# Mutational analysis of a nanobody against a Clostridioides HTH domain-containing protein

The target is an HTH domain-containing protein from Clostridioides.

Target sequence: MGKIDNAFKIIMLLKKNEILKTSEISNKLNISERQVKEYARQLRLAGIDIKSRPGSAGGYYIEQCPFCNRGKIL

Starting nanobody, numbered sequentially along the chain: QVQLVESGGGLVQAGGSLRLSCAASGSISRFLFLGWYRQAPGKERELVAAIKVLGGINYADSVKGRFTISRDNAKNTVYLQMNSLKPEDTAVYYCNFPRLVWRGGQIRIGEYWGKGTPVTVSS

Computed backbone of the complex, before any changes:
């Protein structure tokens, strides 16, 4: 499904690049900035801790893998 | 539905080696986390080894230096090489690969577990 592909690519971009602006993600994935914001919202609802920082040096980032603490699961 | 099939378990003497395999019916290149777990009788399931999607590897302290996790994306398979086995390693071993799924009109994190592969280490 194209939506899952784009959501996964956002995670990979943010892991590879410390922080990216909405416009940078939009350009890299060839999707609108509105779509980028909606993917970020959906990923957050799913439990992927995508953070944002305001300002000219800001953007989206991930500080840690959302599954890195799953070692306590089961 | 993605299916996970663990294999390679069996009976082995202490000090021996086994190589476990976890074959997925779909691509593992899009999983967020590739993990091996184990559960001994009467105990909770515990994480043994994991590969993060971007290459980081974690081991439980009890297996560091003895177990090695690896993967072969072309075969959609994750391996656990277990060396210098001890009776305390006796358990059913499971793999689990959390991934993004589209369910109910939204992005969710899906988890699927196989039936496991039993490992018995005799003294």

All structures and binding outcomes described here are computed predictions, and none has been measured experimentally.

## 1. Leu32 to Thr

With Leu32 mutated to Thr in CDR1, the nanobody is predicted to bind worse than the starting design, which remains the current lead. Leucine rests against the target's Phe8. Threonine keeps that contact and adds target Phe67, but the pose shifts: binder Val53 leaves Phe8, and binder Phe33 meets target Cys68. A shorter, polar side chain probably suits this aromatic surface less well.

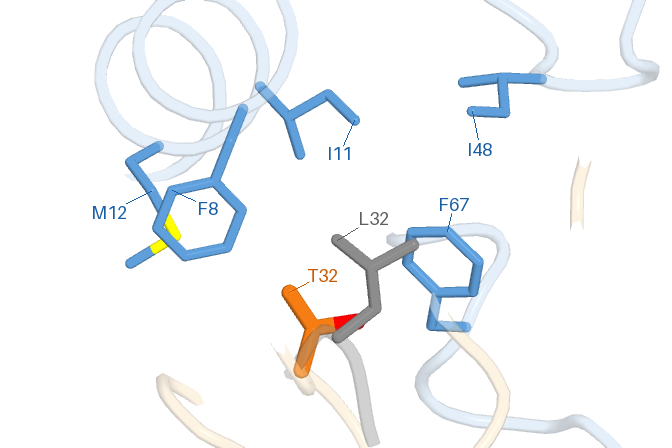
Leu32 to Thr, with the old side chain in gray, the new one in orange and target residues, including Phe8 and Phe67, in blue. Here and below, any dashes link polar atoms that lie close in one sampled model; some don't hold up in repeat predictions, and the text doesn't count them.

## 2. Leu100 to His and Arg108 to Asn

This candidate combines Leu100 to His and Arg108 to Asn, both in CDR3, and is predicted to bind far worse. In the current lead, Leu100 sits in a hydrophobic pocket formed by target Ile4, Ala7, Phe8 and Leu43, while Arg108 only grazes target Ala46. The mutant cannot be placed reliably on the target. Burying a polar histidine is the likelier cause, although the mutations are not tested separately.

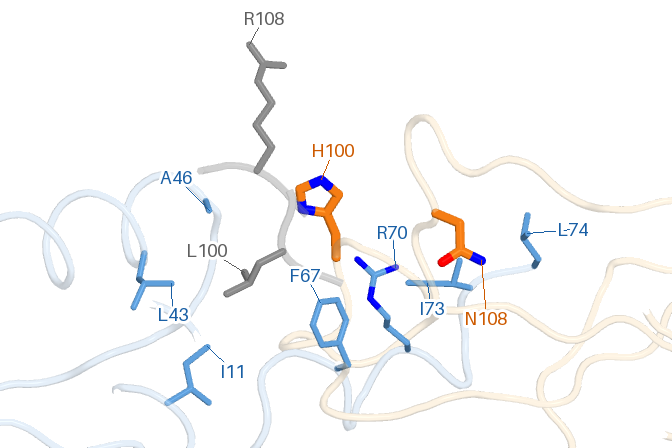
Leu100 to His and Arg108 to Asn, overlaid on the current lead's pose near target Ile11, Leu43 and Ala46.

## 3. Gln106 to Pro and Ile109 to Asp

Far worse binding is predicted for Gln106 to Pro with Ile109 to Asp. In the current lead's CDR3, Gln106 brushes target Gln42, and Ile109 lies against target Ala46 and Ile48. No dependable pose emerges for the mutant. Aspartate would bring a charge to a nonpolar patch, and proline could distort the loop, so either may contribute.

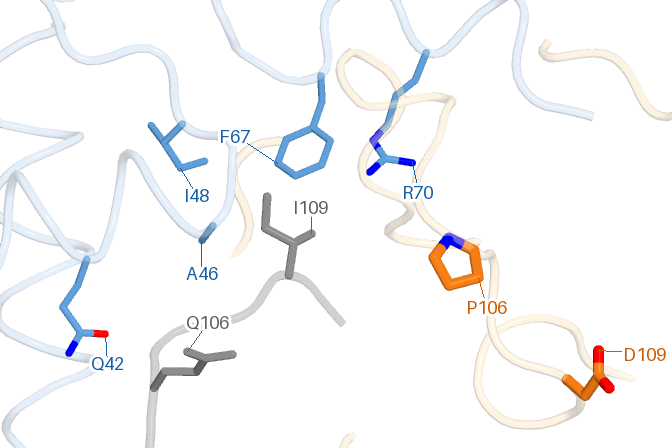
Ile109 to Asp and Gln106 to Pro, superimposed on the current lead's pose beside target Gln42, Ala46 and Ile48.

## 4. Ile107 to Val and Glu111 to Gln

Mutating Ile107 to Val and Glu111 to Gln in CDR3 gives a candidate predicted to bind worse. Valine keeps the packing and backbone hydrogen bond with target Gln42 but no longer reaches target Ile4. Glutamine gives up the salt bridge to target Arg70 and lies against target Leu74. The nanobody also moves, and its Ile109 loses target Ile48. Both reduced hydrophobic contact and the missing charge pair are plausible costs.

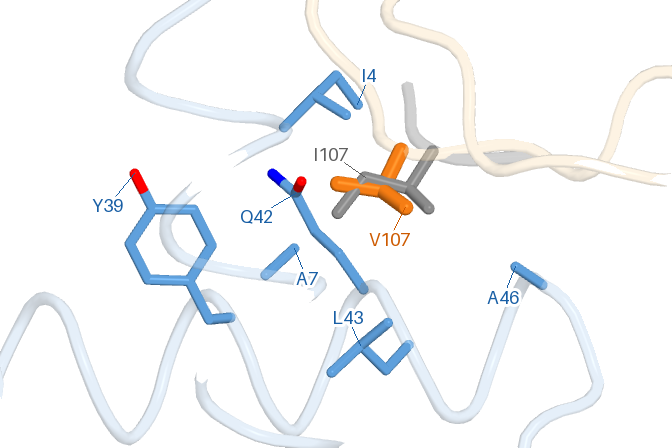
Ile107 to Val, with target Ile4, Tyr39 and Gln42.

## 5. Leu100 to Phe

The single mutation Leu100 to Phe is predicted to make binding worse. The ring retains leucine's contacts with target Ile4, Ala7, Phe8 and Leu43 and extends to Ile11 and Ile48, but the pose changes. The pocket appears to accept a larger side chain only by displacing the nanobody, so touching more of the target need not mean fitting it better.

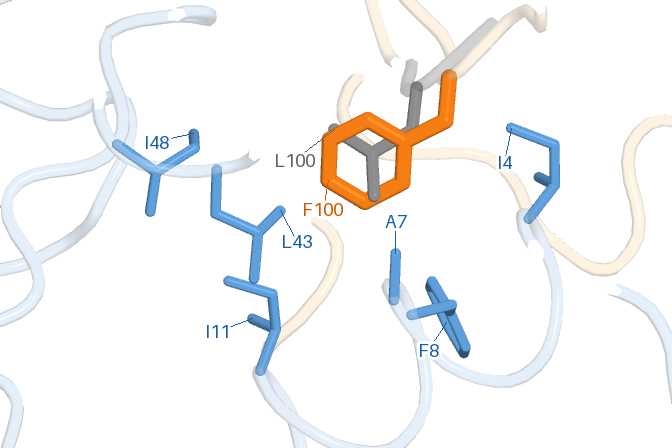
Leu100 to Phe among target Ile4, Ala7, Phe8, Ile11, Leu43 and Ile48.

## 6. Val53 to Ile and Leu100 to Trp

A candidate carrying Val53 to Ile and Leu100 to Trp is predicted to bind far worse. Before mutation, Val53 in CDR2 contacts target Phe8 and Met12 and Leu100 fills its pocket; afterwards, the nanobody's placement is uncertain. Given the result with phenylalanine, tryptophan is probably too bulky, though a cost from Ile53 cannot be excluded.

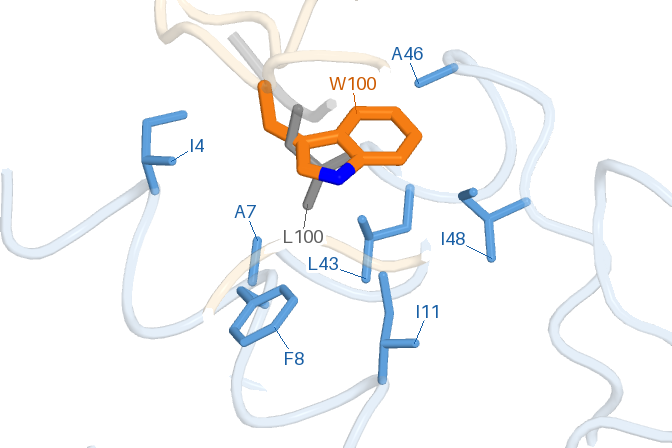
Leu100 to Trp, with target Ile4, Ala7, Phe8 and Leu43.

## 7. Trp102 to Leu

Mutating Trp102 to Leu in CDR3 yields a candidate that is predicted to bind better and becomes the current lead. Both side chains contact target Lys3 and Ile4, and the differences lie elsewhere. Binder Gly105 gains a backbone hydrogen bond to Lys3, and binder Ile107 now touches that lysine too, although binder Val53 loses target Phe8. The smaller side chain may let CDR3 settle closer to this helix.

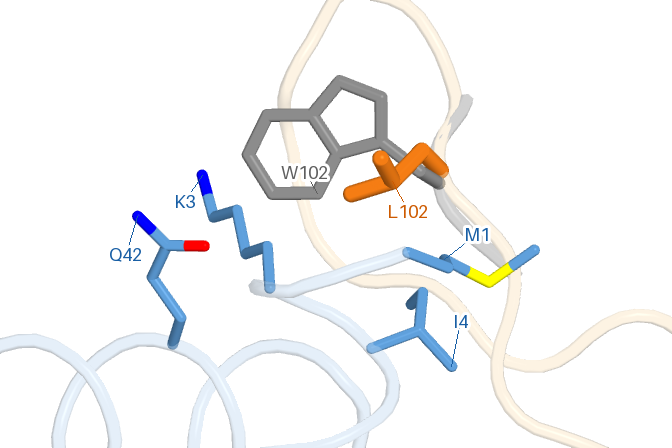
Trp102 to Leu beside target Met1, Lys3, Ile4 and Gln42.

## 8. Phe33 to Trp and Lys52 to Arg

Phe33 to Trp in CDR1 and Lys52 to Arg in CDR2 together give better predicted binding, and both are carried forward. Phe33 lies against target Phe67, and Lys52 against target Cys65 and Cys68. Their replacements make only glancing contacts, Trp33 with target Gly71 and Leu74, and Arg52 with target Gln64. Binder Val53 trades target Met12 for Phe8, which binder Leu32 loses. These contacts do not explain the gain or show which mutation is responsible.

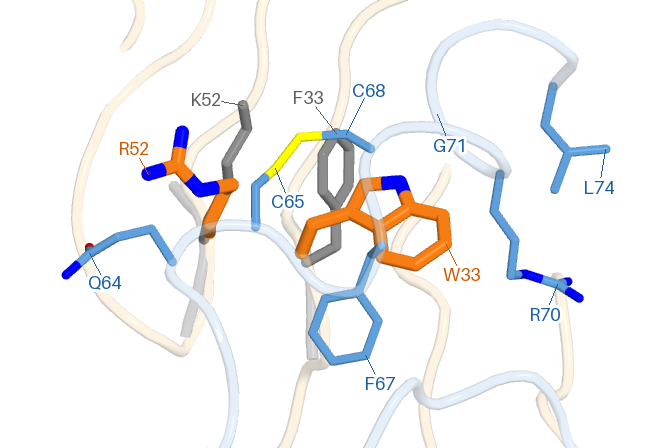
Lys52 to Arg and Phe33 to Trp, with target Gln64, Cys65, Phe67, Cys68, Gly71 and Leu74.

## 9. Arg30 to Asn and Pro98 to Arg

With Arg30 to Asn in CDR1 and Pro98 to Arg in CDR3, the candidate is predicted to bind better and takes over as the current lead. Position 30 loses its salt bridge to target Asp5 but stays against target Phe8. Pro98 has no stable contact, whereas arginine skims target Lys72 and Ile73.

Elsewhere, binder Leu32, Leu54 and Ile109 gain contacts with target Phe8, Ile11 and Ile73, respectively. This hydrophobic packing may outweigh the lost salt bridge, but the credit belongs to the mutations as a pair.

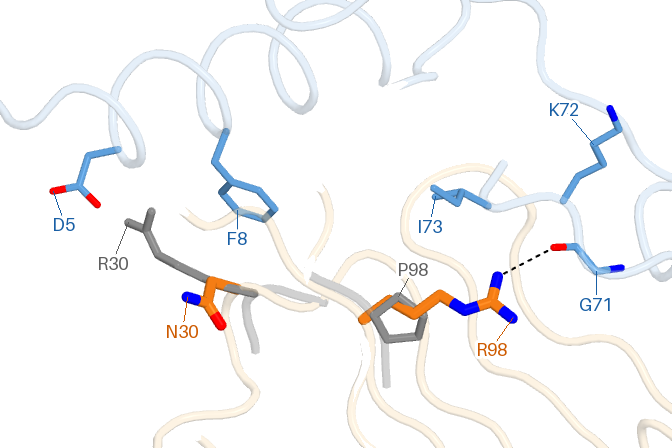
Arg30 to Asn and Pro98 to Arg, with target Asp5, Phe8, Lys72 and Ile73.

## 10. Trp33 to Phe

Reverting Trp33 to Phe leaves predicted binding about the same, and the current lead keeps tryptophan. Either ring rests on target Ile73, and with phenylalanine, binder Arg52 adds a hydrogen bond to the backbone of target Lys72. The larger ring seems unnecessary here. This hints that Arg52 matters more in candidate 8, although the surrounding sequence has since changed.

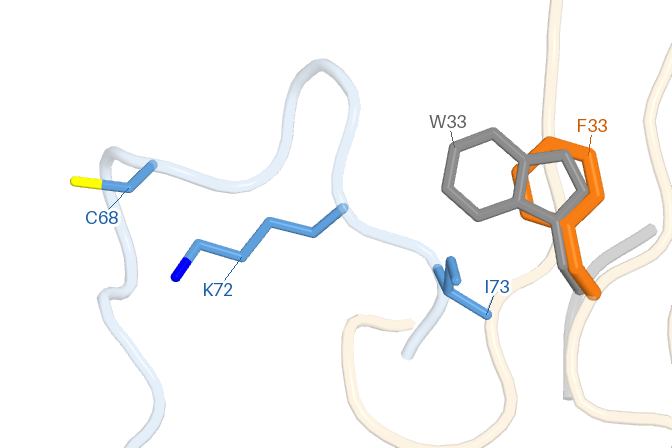
Trp33 to Phe near target Cys68, Lys72 and Ile73.

## 11. Tyr59 to Asp and Leu100 to Glu

The candidate with Tyr59 to Asp and Leu100 to Glu is predicted to bind far worse. Tyr59 in CDR2 has no lasting contact with the target, whereas Leu100 still occupies the hydrophobic pocket. The mutant's pose is too uncertain to interpret. The cost of burying a carboxylate is the most natural explanation, though Asp59 could act indirectly.

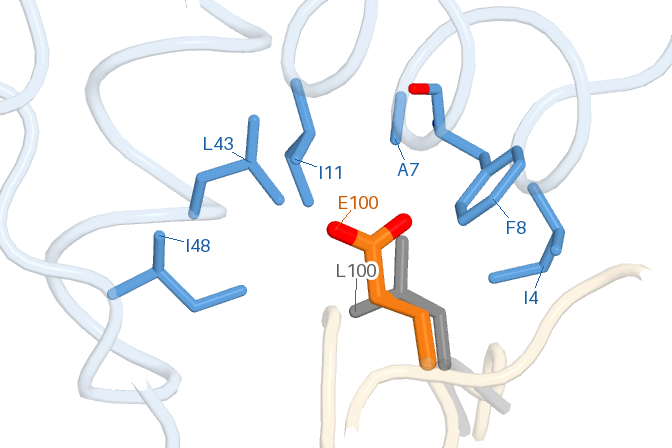
Leu100 to Glu, overlaid on the current lead's pose among target Ile4, Ala7, Phe8 and Leu43.

## 12. Phe31 to Ser and Trp33 to Phe

Combining Phe31 to Ser with Trp33 to Phe in CDR1 makes little difference to predicted binding, and neither is retained. Position 31 only brushes target Phe8 in either form, and position 33 keeps target Ile73. New hydrogen bonds involving backbone atoms link binder Arg52, Gly55 and Ile107 to target Lys72, Leu74 and Gln42, respectively, without evident net benefit.

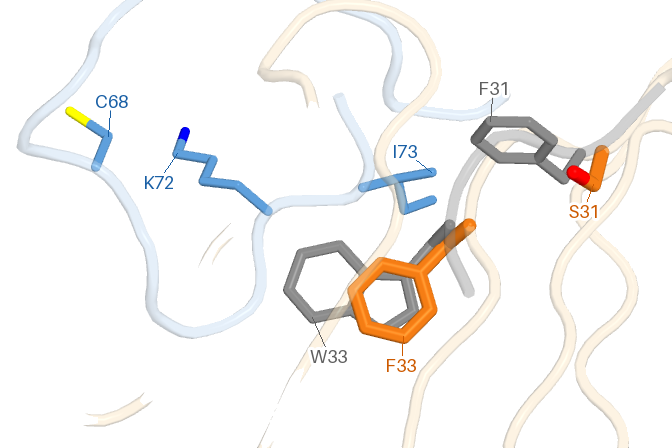
Trp33 to Phe and Phe31 to Ser, with target Cys68, Lys72 and Ile73.

## 13. Trp33 to Phe and Gln106 to Arg

This candidate, Trp33 to Phe with Gln106 to Arg, is predicted to bind about as well as the current lead, which stays. Phe33 preserves the contact with target Ile73, and arginine, like glutamine, scarcely reaches target Gln42. The backbone hydrogen bonds from binder Gly55 and Ile107 appear again. Position 106 is probably exposed enough to accept a charge.

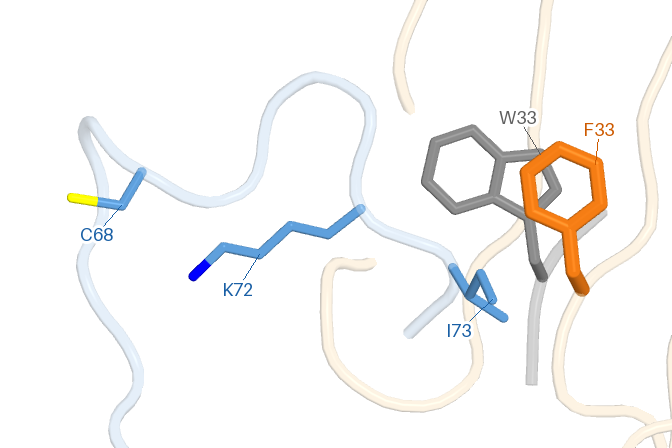
Trp33 to Phe alongside target Cys68, Lys72 and Ile73.

## 14. Ser29 to Leu and Leu32 to Phe

When Ser29 to Leu accompanies Leu32 to Phe in CDR1, the nanobody is predicted to bind far worse. Position 29 remains at the fringe of target Phe8, but position 32 exchanges target Phe8 and Ile73 for Ile48 and Phe67. Binder Trp33 also loses Ile73, and binder Leu54 loses target Ile11 and Leu74. The ring at 32 plausibly disrupts its neighbours' packing, though its effect is not isolated.

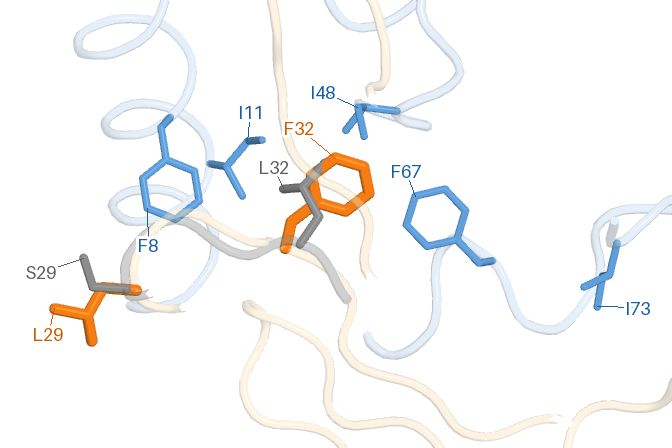
Leu32 to Phe and Ser29 to Leu, with target Phe8, Ile48, Phe67 and Ile73.

## 15. Asn58 to Lys and Arg108 to Ala

Predicted binding is essentially unchanged by Asn58 to Lys and Arg108 to Ala, so neither is kept. Asn58 in CDR2 touches target Asn69, while lysine finds no steady partner. Position 108 stays in marginal contact with target Ala46. Binder Gln106 and Ile107 gain hydrogen bonds to target Gln42, as Ile107 loses target Ile4. Both mutated side chains appear peripheral.

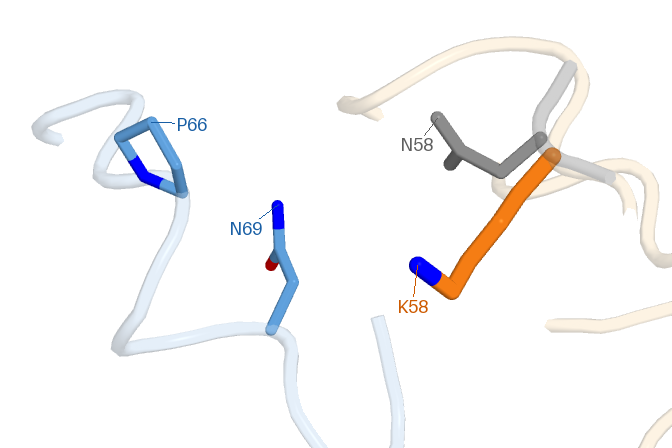
Asn58 to Lys near target Pro66 and Asn69.

## 16. Asn58 to Ile and Ile109 to Val

Asn58 to Ile with Ile109 to Val gives a candidate predicted to bind on a par with the current lead, which it does not replace. Position 58 again loses target Asn69, and Val109 keeps target Ile73 but falls short of Ile48. Position 109 seems to tolerate some shortening provided it stays aliphatic.

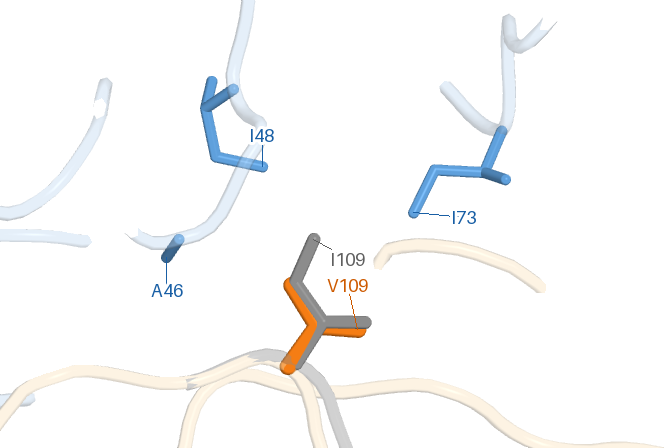
Ile109 to Val, with target Ala46, Ile48 and Ile73.

## 17. Phe31 to Ser

On its own, Phe31 to Ser has no appreciable effect on predicted binding, and the current lead stands. Both residues merely graze target Phe8. That a large ring can give way to a small polar group suggests this side chain contributes little, in agreement with candidate 12.

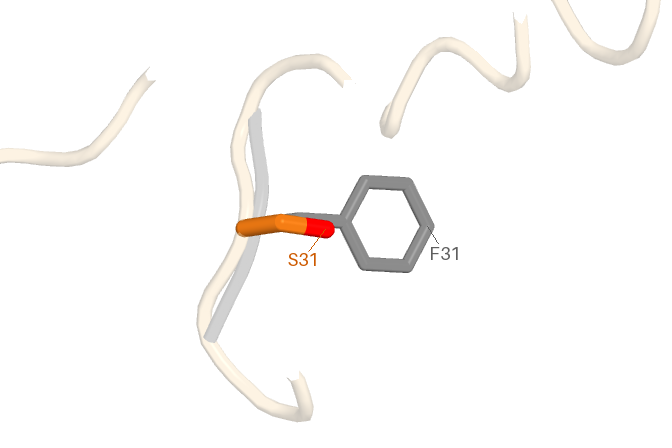
Phe31 to Ser, with no target residue near enough to be drawn.

## 18. Arg52 to Ile and Ile109 to His

With Arg52 to Ile and Ile109 to His, the candidate is predicted to bind far worse. In the current lead, Arg52 lies along target Leu74 and hydrogen bonds to its backbone. Isoleucine's side chain cannot donate that bond and only skims target Cys65. Ile109 contacts target Ile48 and Ile73, whereas histidine has no stable partner.

Despite some new contacts elsewhere, binder Val53 and Leu100 lose target Phe8, and binder Leu54 loses Leu74. Either mutation could account for this loosening.

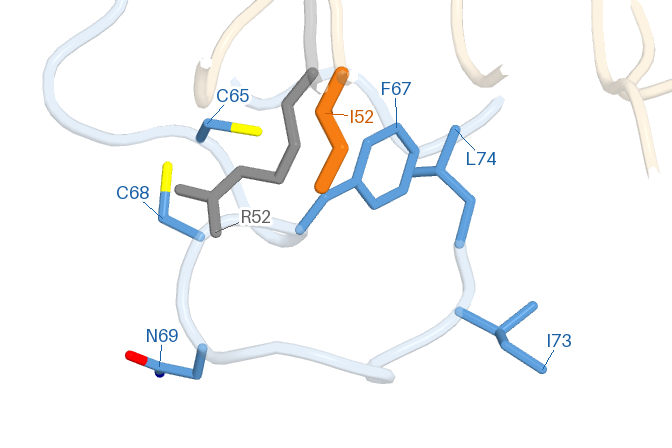
Arg52 to Ile, with target Cys65, Ile73 and Leu74.

## 19. Leu32 to Trp and Arg52 to His

Leu32 to Trp together with Arg52 to His makes predicted binding far worse. Position 32 moves from target Phe8 and Ile73 to Phe67, and position 52 from target Leu74 to Cys68. In the shifted pose, binder Val53 and Leu54 meet target Met12, but Val53 loses its backbone hydrogen bond to target Lys15 and Leu54 loses target Ile11. Binder Trp33 also leaves Ile73. Excess bulk at 32 and insufficient reach at 52 may both contribute.

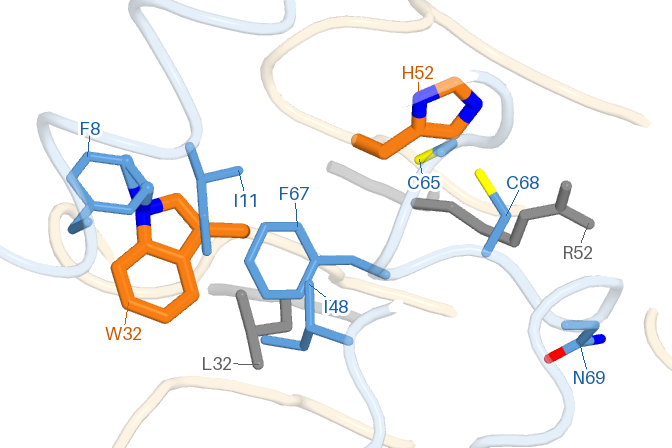
Leu32 to Trp and Arg52 to His, with target Phe8, Ile11, Phe67 and Cys68.

## The resulting design and the target's preferences

Candidate 9 is the best design overall. It carries Arg30 to Asn, Phe33 to Trp, Lys52 to Arg, Pro98 to Arg and Trp102 to Leu, has a confidently modelled interface, and is predicted to bind far better than the starting nanobody.

Final sequence: QVQLVESGGGLVQAGGSLRLSCAASGSISNFLWLGWYRQAPGKERELVAAIRVLGGINYADSVKGRFTISRDNAKNTVYLQMNSLKPEDTAVYYCNFRRLVLRGGQIRIGEYWGKGTPVTVSS

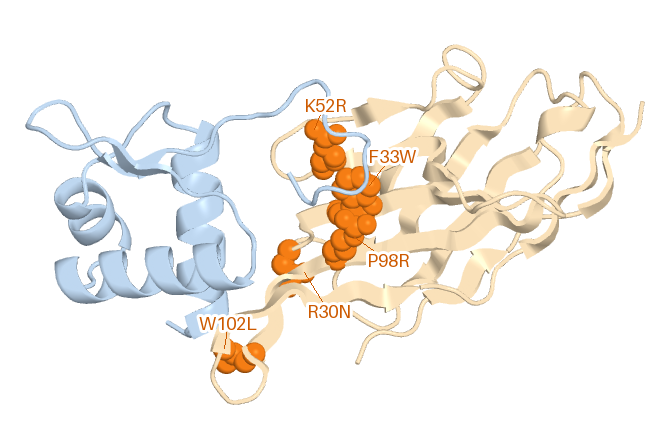
The final complex, with the target in pale blue, the nanobody in pale orange and side chains that differ from the start as orange spheres.

The predictions favor medium-sized aliphatic side chains against this target's hydrophobic helical face. In CDR3, Leu100 fits the pocket of target Ile4, Ala7, Phe8 and Leu43, and leucine is preferred to tryptophan at 102, beside target Lys3 and Ile4. Binder Ile107 spans target Lys3, Ile4, Tyr39 and Gln42, with the Gly105 backbone bonding to Lys3. Isoleucine or valine at 109 meets target Ile73.

The other CDRs connect this face to the target's C-terminal tail. Binder Leu32 bridges target Phe8 and Ile73, while binder Val53 and Leu54 lie between the first helix and target Leu74. Either tryptophan or phenylalanine serves at binder position 33. Arginine appears suited to 52, where it reaches the Leu74 backbone, although that position is never mutated alone. Binder positions 31, 58, 106 and 108 tolerate some change, and the salt bridge to target Asp5 is dispensable.

The predictions disfavor threonine at 32 and phenylalanine at 100. Less directly, through paired mutations, they also argue against aromatic rings at 32, polar, charged or still larger residues at 100, aspartate or histidine at 109, isoleucine or histidine at 52, and shortening Ile107 while neutralizing Glu111.